Q: The target is a DUF3168 domain-containing protein, with this sequence: MAGIKYDTGGSAVMTKAIDELINRFPGWTEEEEVVFSFISDDSGVAWYPVSGAVIEREKKTIVGEVRQTCQYPFYVLYRTASTSEHLRINVKEKLDKLGEWLERQEITVSRQNYKLDRYPEIGGRKINSIRRTTPSYNANNYDDGICDWVVYITVQYENNYFE

The starting minibinder is: SKQEELFRVMFQAVQTAPEEAKEEAQYKHPWVLAAMPKDPEDIEKTKEMIEKLKELIKFLEKVNPEYAERLKKFLEQ

Predicted complex (target, then binder):
């Protein structure tokens, strides 16, 4: 809390942009819609912002330009039954491919190649990179056989403007 | 792996924290992740990660002591 500074306008625009971008991942089936900040008790795919858009660095120039480097961390949660090793491997692989695709690496889905050619422009903010901070991992296992798989991802962007 | 187990315990610690404490826990958690060394022999990066993890643990002792104790075990190596 103390000392944390946020690009509050950036948090809103990043939330909308990330929601749209994540749902463009070619690895989702028709049944897999990524839902913002909500997941049912037994299944689904969701994403959650973590801390909002944190200002990591800020510099002001003598001509009045403000230059901010910001981080927008979020995670993707895939909840499904853990009844078979094949299912768990498939979920892990899908989340790893999501991370690769967001990093603008070429991925293969159903024998077709895909690559995110460019990041969207977002409200006067330029995305420098999207990078995983973890590989996909098993975050929870429940007594009824349900499990959660998670991958953490951070967007780094520039927010430059004149005061 | 030990790294995967650490990720899991940190995730659970944040998810089970009281709602009023979640904002600060969620802020501290990504900083630990960002400090994770890519090379396990990178002493400086490892020290940075340990410092961030200790900060998270110290905060959790107040709001989620069960998970604070579980995370302390990773510091014992």
């Amino acid at each position: 809390m103390a000392g944390i500074k946020y690009d509050t306008g950036g948090s809103a625009v990043m939330t909308k942009a990330i929601d749209e971008l994540i749902n463009r991942f070619p690895g989702w089936t028709e049944e897999e819609e990524v839902v913002f900040s909500f997941i049912s008790d037994d299944s689904g795919v969701a994403w959650y912002p973590v801390s909002g858009a944190v200002i990591e660095r800020e510099k002001k120039t003598i001509v009045g330009e403000v230059r901010q480097t910001c981080q927008y961390p979020f995670y993707v949660l895939y909840r499904t039954a853990s009844t078979s090793e094949h299912l768990r491997i498939n979920v892990k692989e899908k989340l790893d491919k999501l991370g690769e695709w967001l990093e603008r690496q070429e991925i293969t889905v159903s024998r077709q190649n895909y690559k995110l050619d460019r990041y969207p422009e977002i409200g006067g903010r330029k995305i420098n990179s999207i990078r995983r901070t973890t590989p996909s991992y098993n975050a929870n296992n429940y007594d009824d056989g349900i499990c959660d798989w998670v991958v953490y991802i951070t967007v780094q962007y520039e927010n430059n403007y004149f005061e | 792996s030990k790294q995967e187990e650490l990720f899991r315990v940190m995730f659970q610690a944040v998810q089970t924290a009281p709602e009023e404490a979640k904002e600060e826990a969620q802020y501290k958690h990504p900083w630990v992740l960002a400090a994770m060394p890519k090379d396990p022999e990178d002493i400086e990066k490892t020290k940075e990660m340990i410092e961030k993890l200790k900060e998270l643990i110290k905060f959790l002792e107040k709001v989620n002591p069960e998970y604070a104790e579980r995370l302390k075990k990773f510091l014992e190596q």

All structures and binding outcomes here are computed predictions rather than measurements.

What does A34E do in the binder?

A: It is predicted to weaken binding greatly. A34, on the binder's second helix, has no steady contact with the target, and with glutamate there the model finds no reliable way to place the binder. This sequence may accommodate the larger, charged side chain poorly, though no contacts show why. The starting design remains the parent.

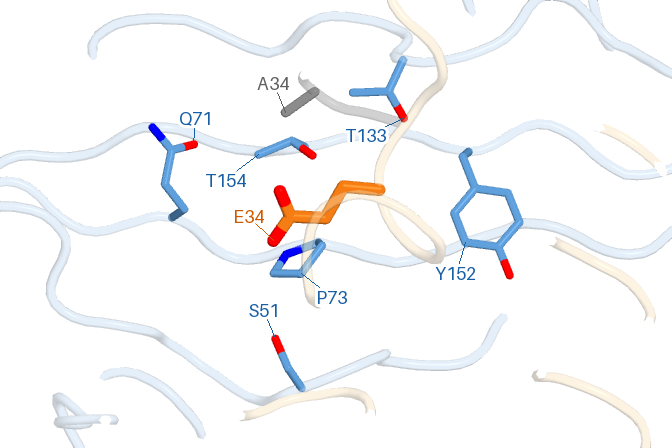
A34E laid onto the starting pose near target Q71, P73 and T133, with the old side chain gray, the new one orange and target residues blue. The close-ups each come from a single predicted structure, whose polar contacts are dashed; the text counts only contacts that most of the models share.

Q: What about P30F?

A: This mutant comes out far ahead in the prediction and becomes the parent. P30, in the second helix, rests against target V50 and P73, whereas F30 lies against Q71 and P73. Binder E23 also picks up target M1, while binder H29 loses its hydrogen bond to target Y152. Proline lacks the backbone NH that helices use for hydrogen bonding, so removing it may let this helix settle better.

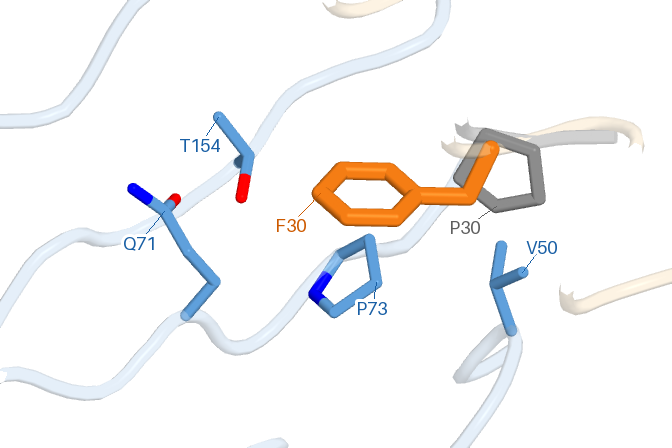
P30F with target V50, Q71, P73 and T154.

Q: How does F30T compare with that parent?

A: The prediction is about level, so F30 stays. Threonine gives up target Q71 and touches V50 and P73, the same pair that proline touched. Since a small polar residue does about as well as an aromatic one, the earlier gain probably owes more to losing proline than to adding a ring.

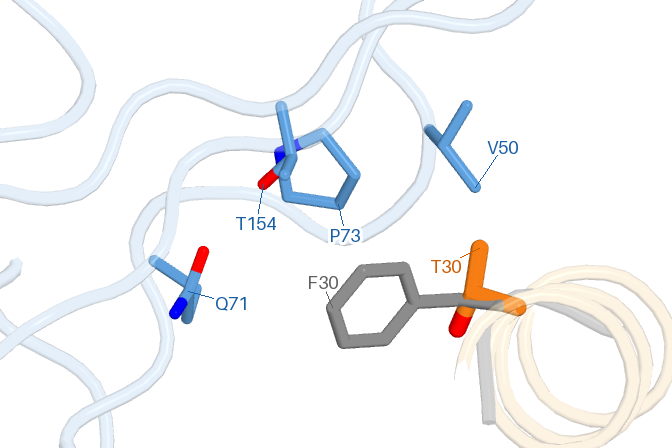
F30T with target V50, Q71, P73 and T154.

Q: And L33F?

A: By the model, it is much less likely to bind. Leucine and phenylalanine at this second-helix position both sit against target T134 and Y152, so the contacts do not explain the drop. The space may suit leucine's shape better than a broad, rigid ring.

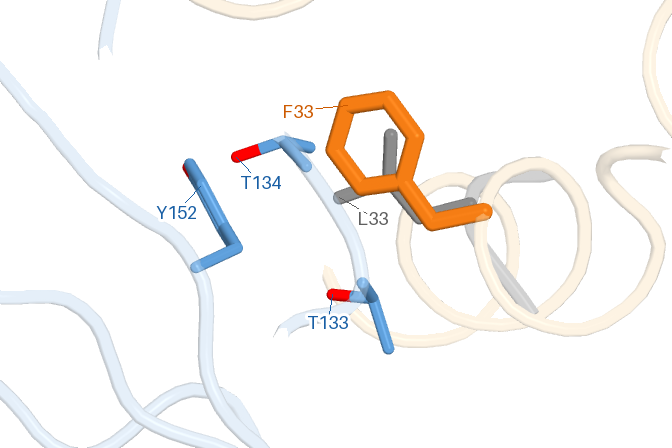
L33F with target T133, T134 and Y152.

Q: What happens with H29V?

A: The replacement is predicted to diminish binding. H29, on the second helix, leans on target Y152, while valine makes no lasting contact. It seems too short to reach the tyrosine.

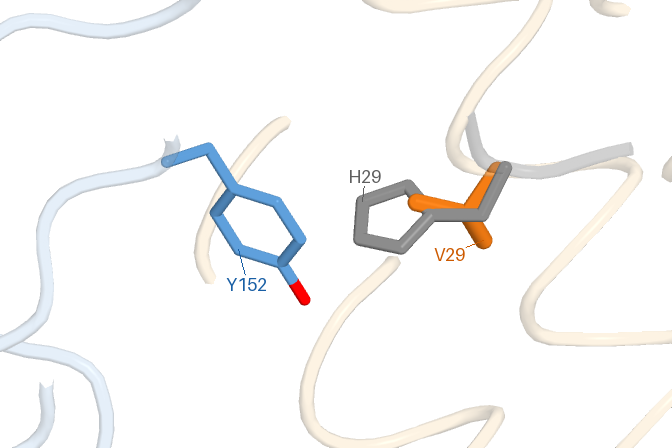
H29V with target Y152.

Q: How does F11L fare?

A: It falls far behind in the prediction. F11, on the first helix, nestles among target Y75, A139, V150 and Y152, and with leucine no dependable bound arrangement emerges. Leucine is also hydrophobic, but it probably cannot fill this patch as a flat aromatic ring does.

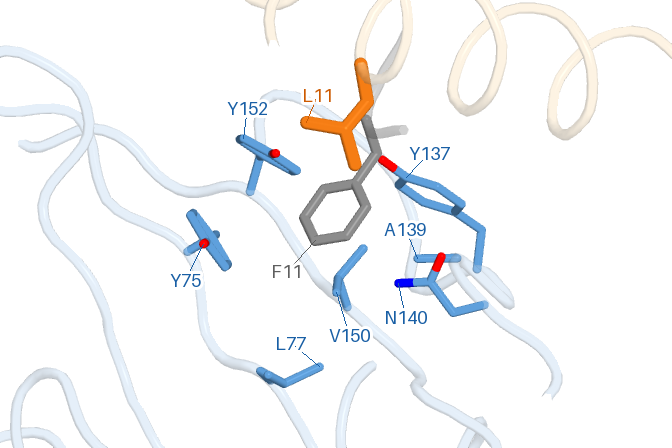
F11L with target Y75, A139, V150, Y152 and their neighbors.

Q: What is the effect of L33I?

A: Predicted binding weakens sharply. Isoleucine keeps leucine's contacts with target T134 and Y152 and adds T133. Elsewhere, binder H29 regains its hydrogen bond to target Y152, and binder F30 loses target Q71. These shifts hardly account for so large a loss. Isoleucine branches closer to the backbone than leucine, which may spoil the fit or make the helix less favorable.

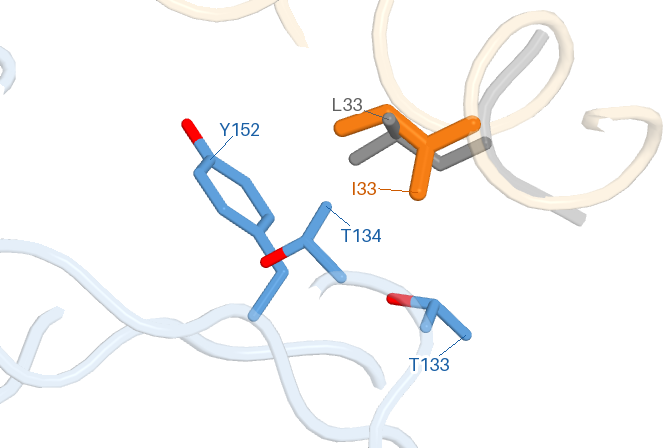
L33I with target T133, T134 and Y152.

Q: What about R8Y?

A: The model makes this mutant far less likely to bind. R8, on the first helix, hydrogen-bonds to the backbone of target N138 and lies against A139. Tyrosine keeps only the A139 contact. One helical turn away, binder E4 also loses its contact with target Y137 and its own hydrogen bond to the N138 backbone. Arginine's long, flexible hydrogen-bond donor seems to secure this end of the interface.

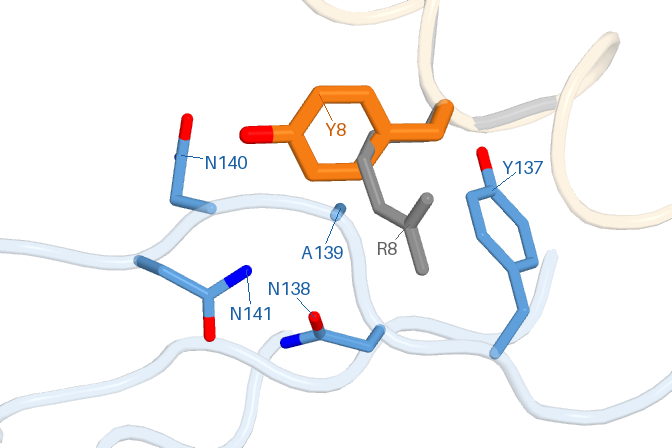
R8Y with target Y137 through N141.

Q: And R8E?

A: It is predicted to diminish binding greatly. Like tyrosine, glutamate touches target A139 without bonding to N138, and binder E4 loses both of its contacts. A hydrogen bond from binder H29 to target Y152 does not compensate. Glutamate cannot ordinarily donate to a backbone carbonyl and may repel E4, but the loss with neutral tyrosine suggests that arginine's absence is the main problem.

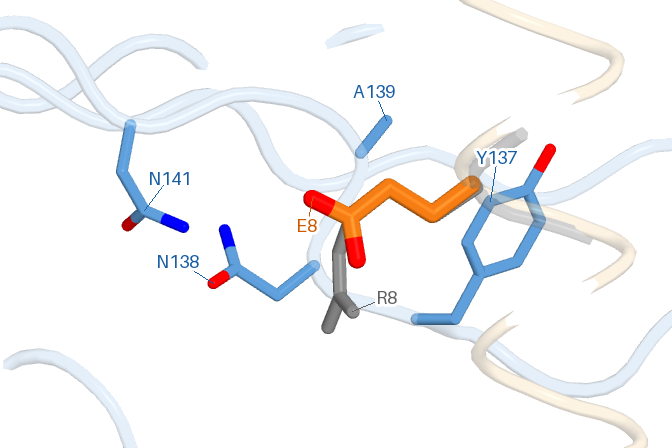
R8E with target Y137, N138, A139 and N141.

Q: What does Q12L do?

A: It comes out behind the parent in the prediction. Q12, on the first helix, forms hydrogen bonds with target N140 and the backbone of A139. Leucine merely rests against N140. With no polar group in its side chain, it probably leaves those partners less well satisfied.

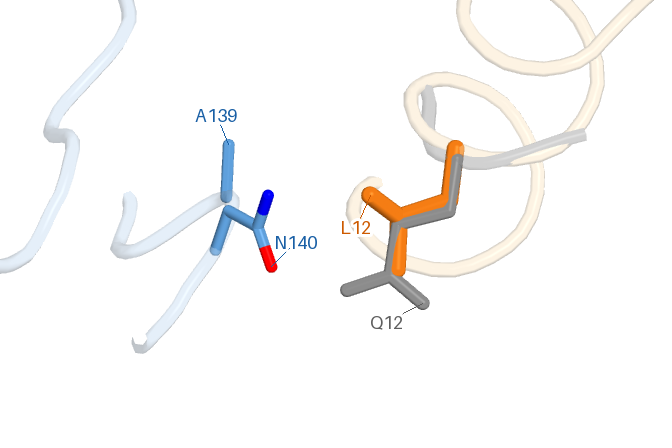
Q12L with target A139 and N140.

Q: How about L33K?

A: Binding is predicted to be much weaker. Where leucine sits against target T134 and Y152, lysine leaves the model unable to settle on a bound position. Burying a charge may be costly, although the losses with two hydrophobic residues suggest that shape matters here too.

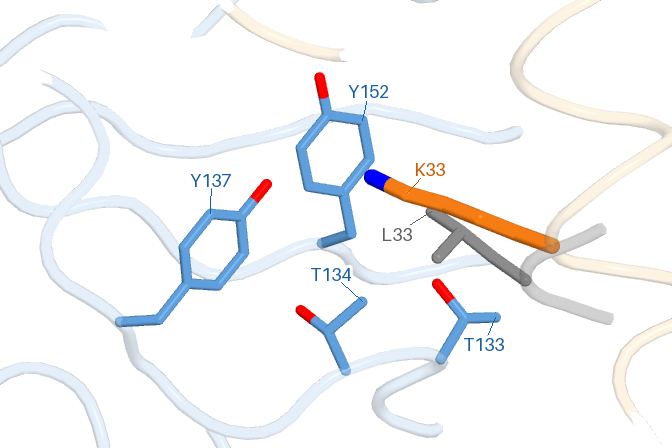
L33K with target T133, T134, Y137 and Y152.

Q: What happens with E23K?

A: Predicted binding is essentially unchanged, and the parent keeps E23. Either residue at this second-helix position touches target M1. Binder E24 loses its contact with M1, and binder F30 trades target Q71 for V50. That a charge reversal matters so little suggests that no important charge pairing is involved.

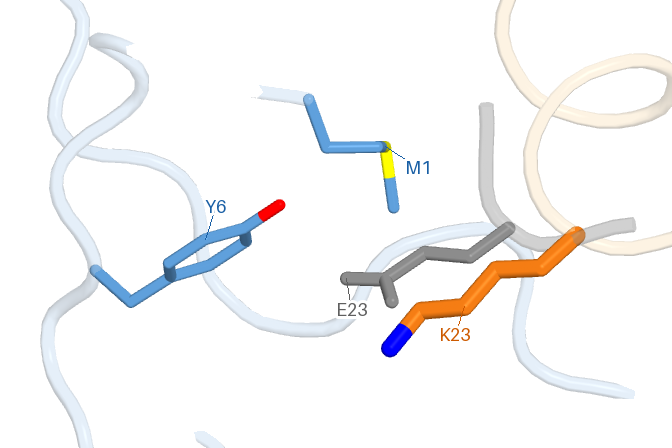
E23K with target M1 and Y6.

Q: And H29Y?

A: This mutant is far less likely to bind, by the model. Tyrosine retains histidine's contact with target Y152 and even adds a hydrogen bond to target Y137, so the contacts leave the loss unexplained. Taken with the valine result, it suggests that histidine's compact polar ring fits in a way that neither replacement can.

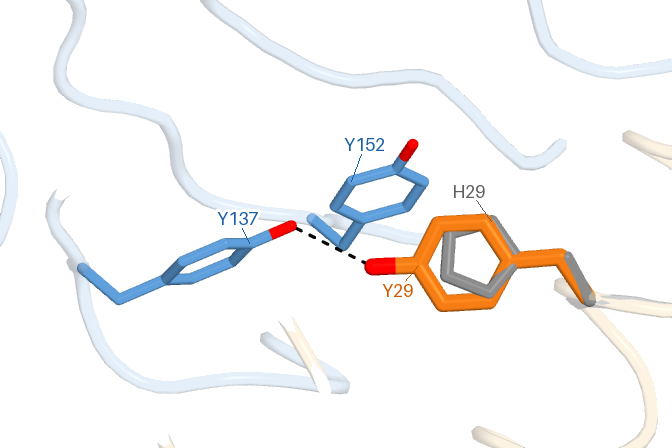
H29Y with target Y137 and Y152.

Q: What is predicted for E4L?

A: It is predicted to weaken binding. E4, early in the first helix, lies against target Y137 and hydrogen-bonds to the N138 backbone, while leucine only grazes P135 and Y137. Binder E23 also loses target M1. Glutamate's reach and polarity together seem to suit this edge of the site.

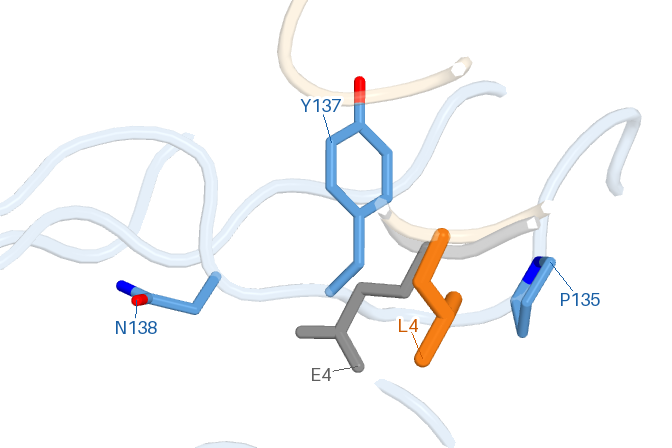
E4L with target P135, Y137 and N138.

Q: How does F11Y compare?

A: It roughly ties with the parent in the prediction, and F11 is kept. Tyrosine meets the same target residues, Y75, A139, V150 and Y152. Binder Q12 gains packing against target N140, while binder E4 loses its bond to target N138 and binder E23 leaves target M1. Set beside leucine, this suggests that the aromatic ring is what counts and that a hydroxyl is tolerated.

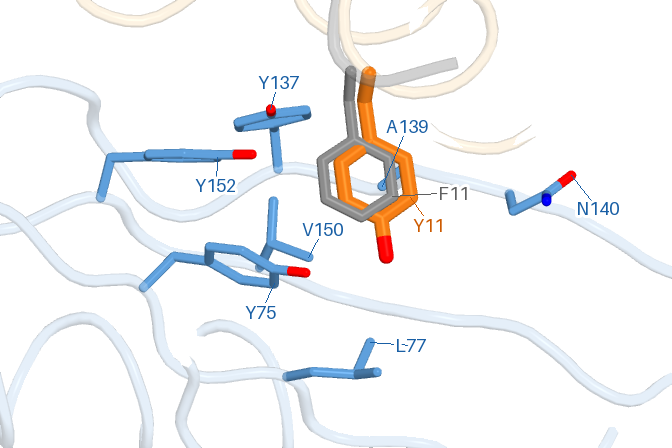
F11Y with target Y75, A139, V150, Y152 and their neighbors.

Q: What about Q26Y?

A: The prediction puts it behind the parent. Q26, on the second helix, touches target V50. Tyrosine keeps that contact and both packs against and hydrogen-bonds to target Y75, while binder Q15 switches its hydrogen bond from Y75 to target N140. Binder H29 and F30 also gain contacts, with target Y152 and T154 respectively. Displacing Q15 may cost more than these additions return, but the cause is uncertain.

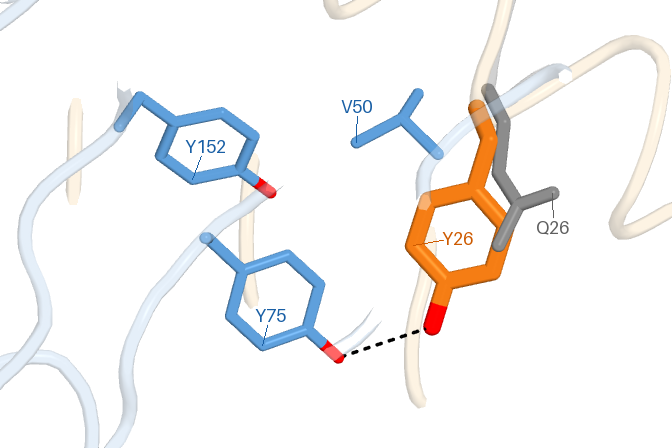
Q26Y with target V50, Y75 and Y152.

Q: What does A34E do in the present parent, which carries F30?

A: Here it is predicted to strengthen binding, and the mutant becomes the new parent. Alanine has no steady contact, but glutamate hydrogen-bonds to target Q71 and forms a salt bridge with target R131. The same replacement is predicted to be very damaging in the starting design, which differs only in having P30. Removing that proline, one turn away, may position the helix so that the carboxylate can reach its partners.

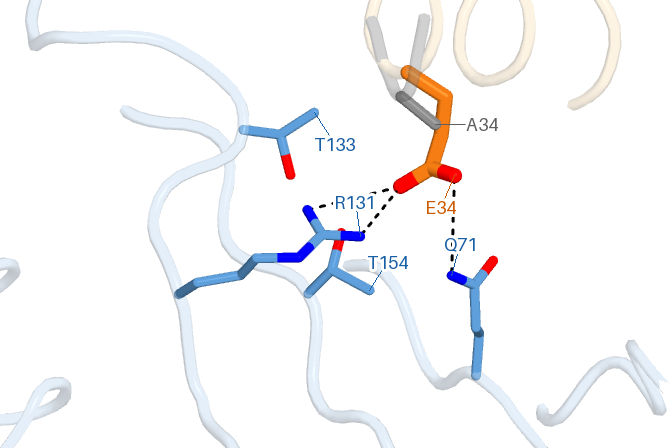
A34E with target Q71, R131, T133 and T154.

Q: And L33F, with E34 beside it?

A: It comes out far behind in the prediction, as it does without E34. Phenylalanine touches target T134 and Y152 just as leucine does, so again the contacts offer no explanation. The preference for leucine holds in both parents, consistent with a space that demands a particular shape.

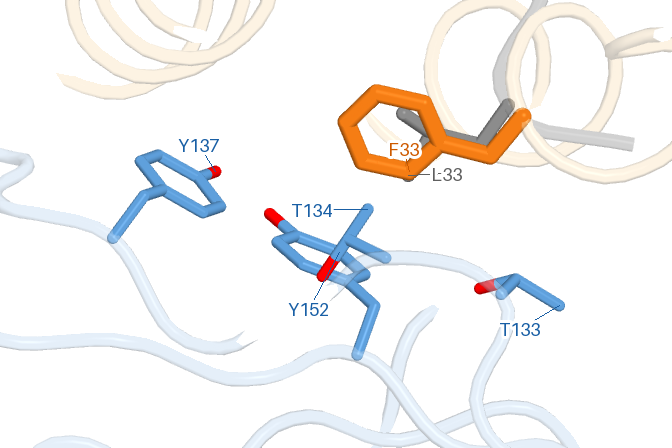
L33F with target T133, T134, Y137 and Y152.

Q: What does V14A do?

A: It makes little difference to predicted binding, so V14 stays. Neither residue at this first-helix position has a steady contact with the target, which probably explains the tolerance. Binder H29 regains its hydrogen bond to target Y152, with no clear benefit.

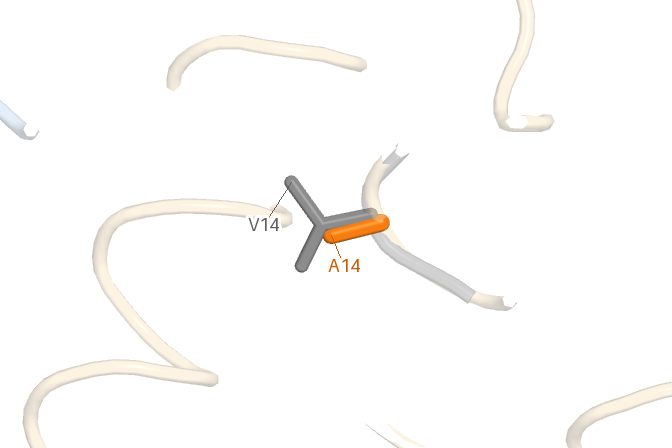
V14A, with no target residue close enough to be drawn.

Q: Which design is best overall?

A: P30F+A34E, which is predicted to bind far better than the starting design and has a confidently modelled interface. Its sequence is: SKQEELFRVMFQAVQTAPEEAKEEAQYKHFWVLEAMPKDPEDIEKTKEMIEKLKELIKFLEKVNPEYAERLKKFLEQ

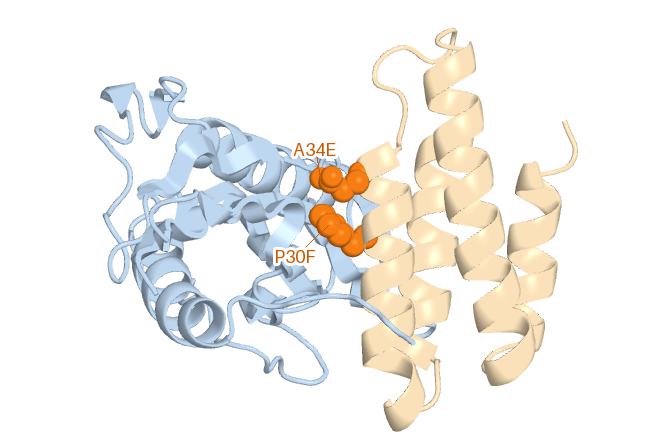
The final complex, with the target pale blue, the binder pale orange and the side chains changed by P30F+A34E as orange spheres.

Q: What does this target want from a binder?

A: The predictions favor two helices lying across a largely strand-built surface, with closely fitted side chains in the middle and polar ones around them. The first helix needs an aromatic residue at 11, phenylalanine or tyrosine, against target Y75, A139, V150 and Y152. Binder E4, R8 and Q12 supply hydrogen bonds along target N138 to N140, with arginine especially important.

On the second helix, the model prefers histidine at 29 against target Y152 and leucine at 33 against T134 and Y152. Position 30 accepts phenylalanine or threonine, and with F30 in place, glutamate at 34 pairs with target Q71 and R131. Binder positions 14 and 23 tolerate the replacements tried. Binder F7, Q15 and Y27 also meet the target, but their preferences are untested.

The predictions argue against proline at 30, especially alongside E34, against leucine at 4, 11 or 12, and against tyrosine at 26 or 29. Above all, they favor keeping R8 and L33, where every replacement tried brings a large predicted loss, even when it preserves or adds contacts.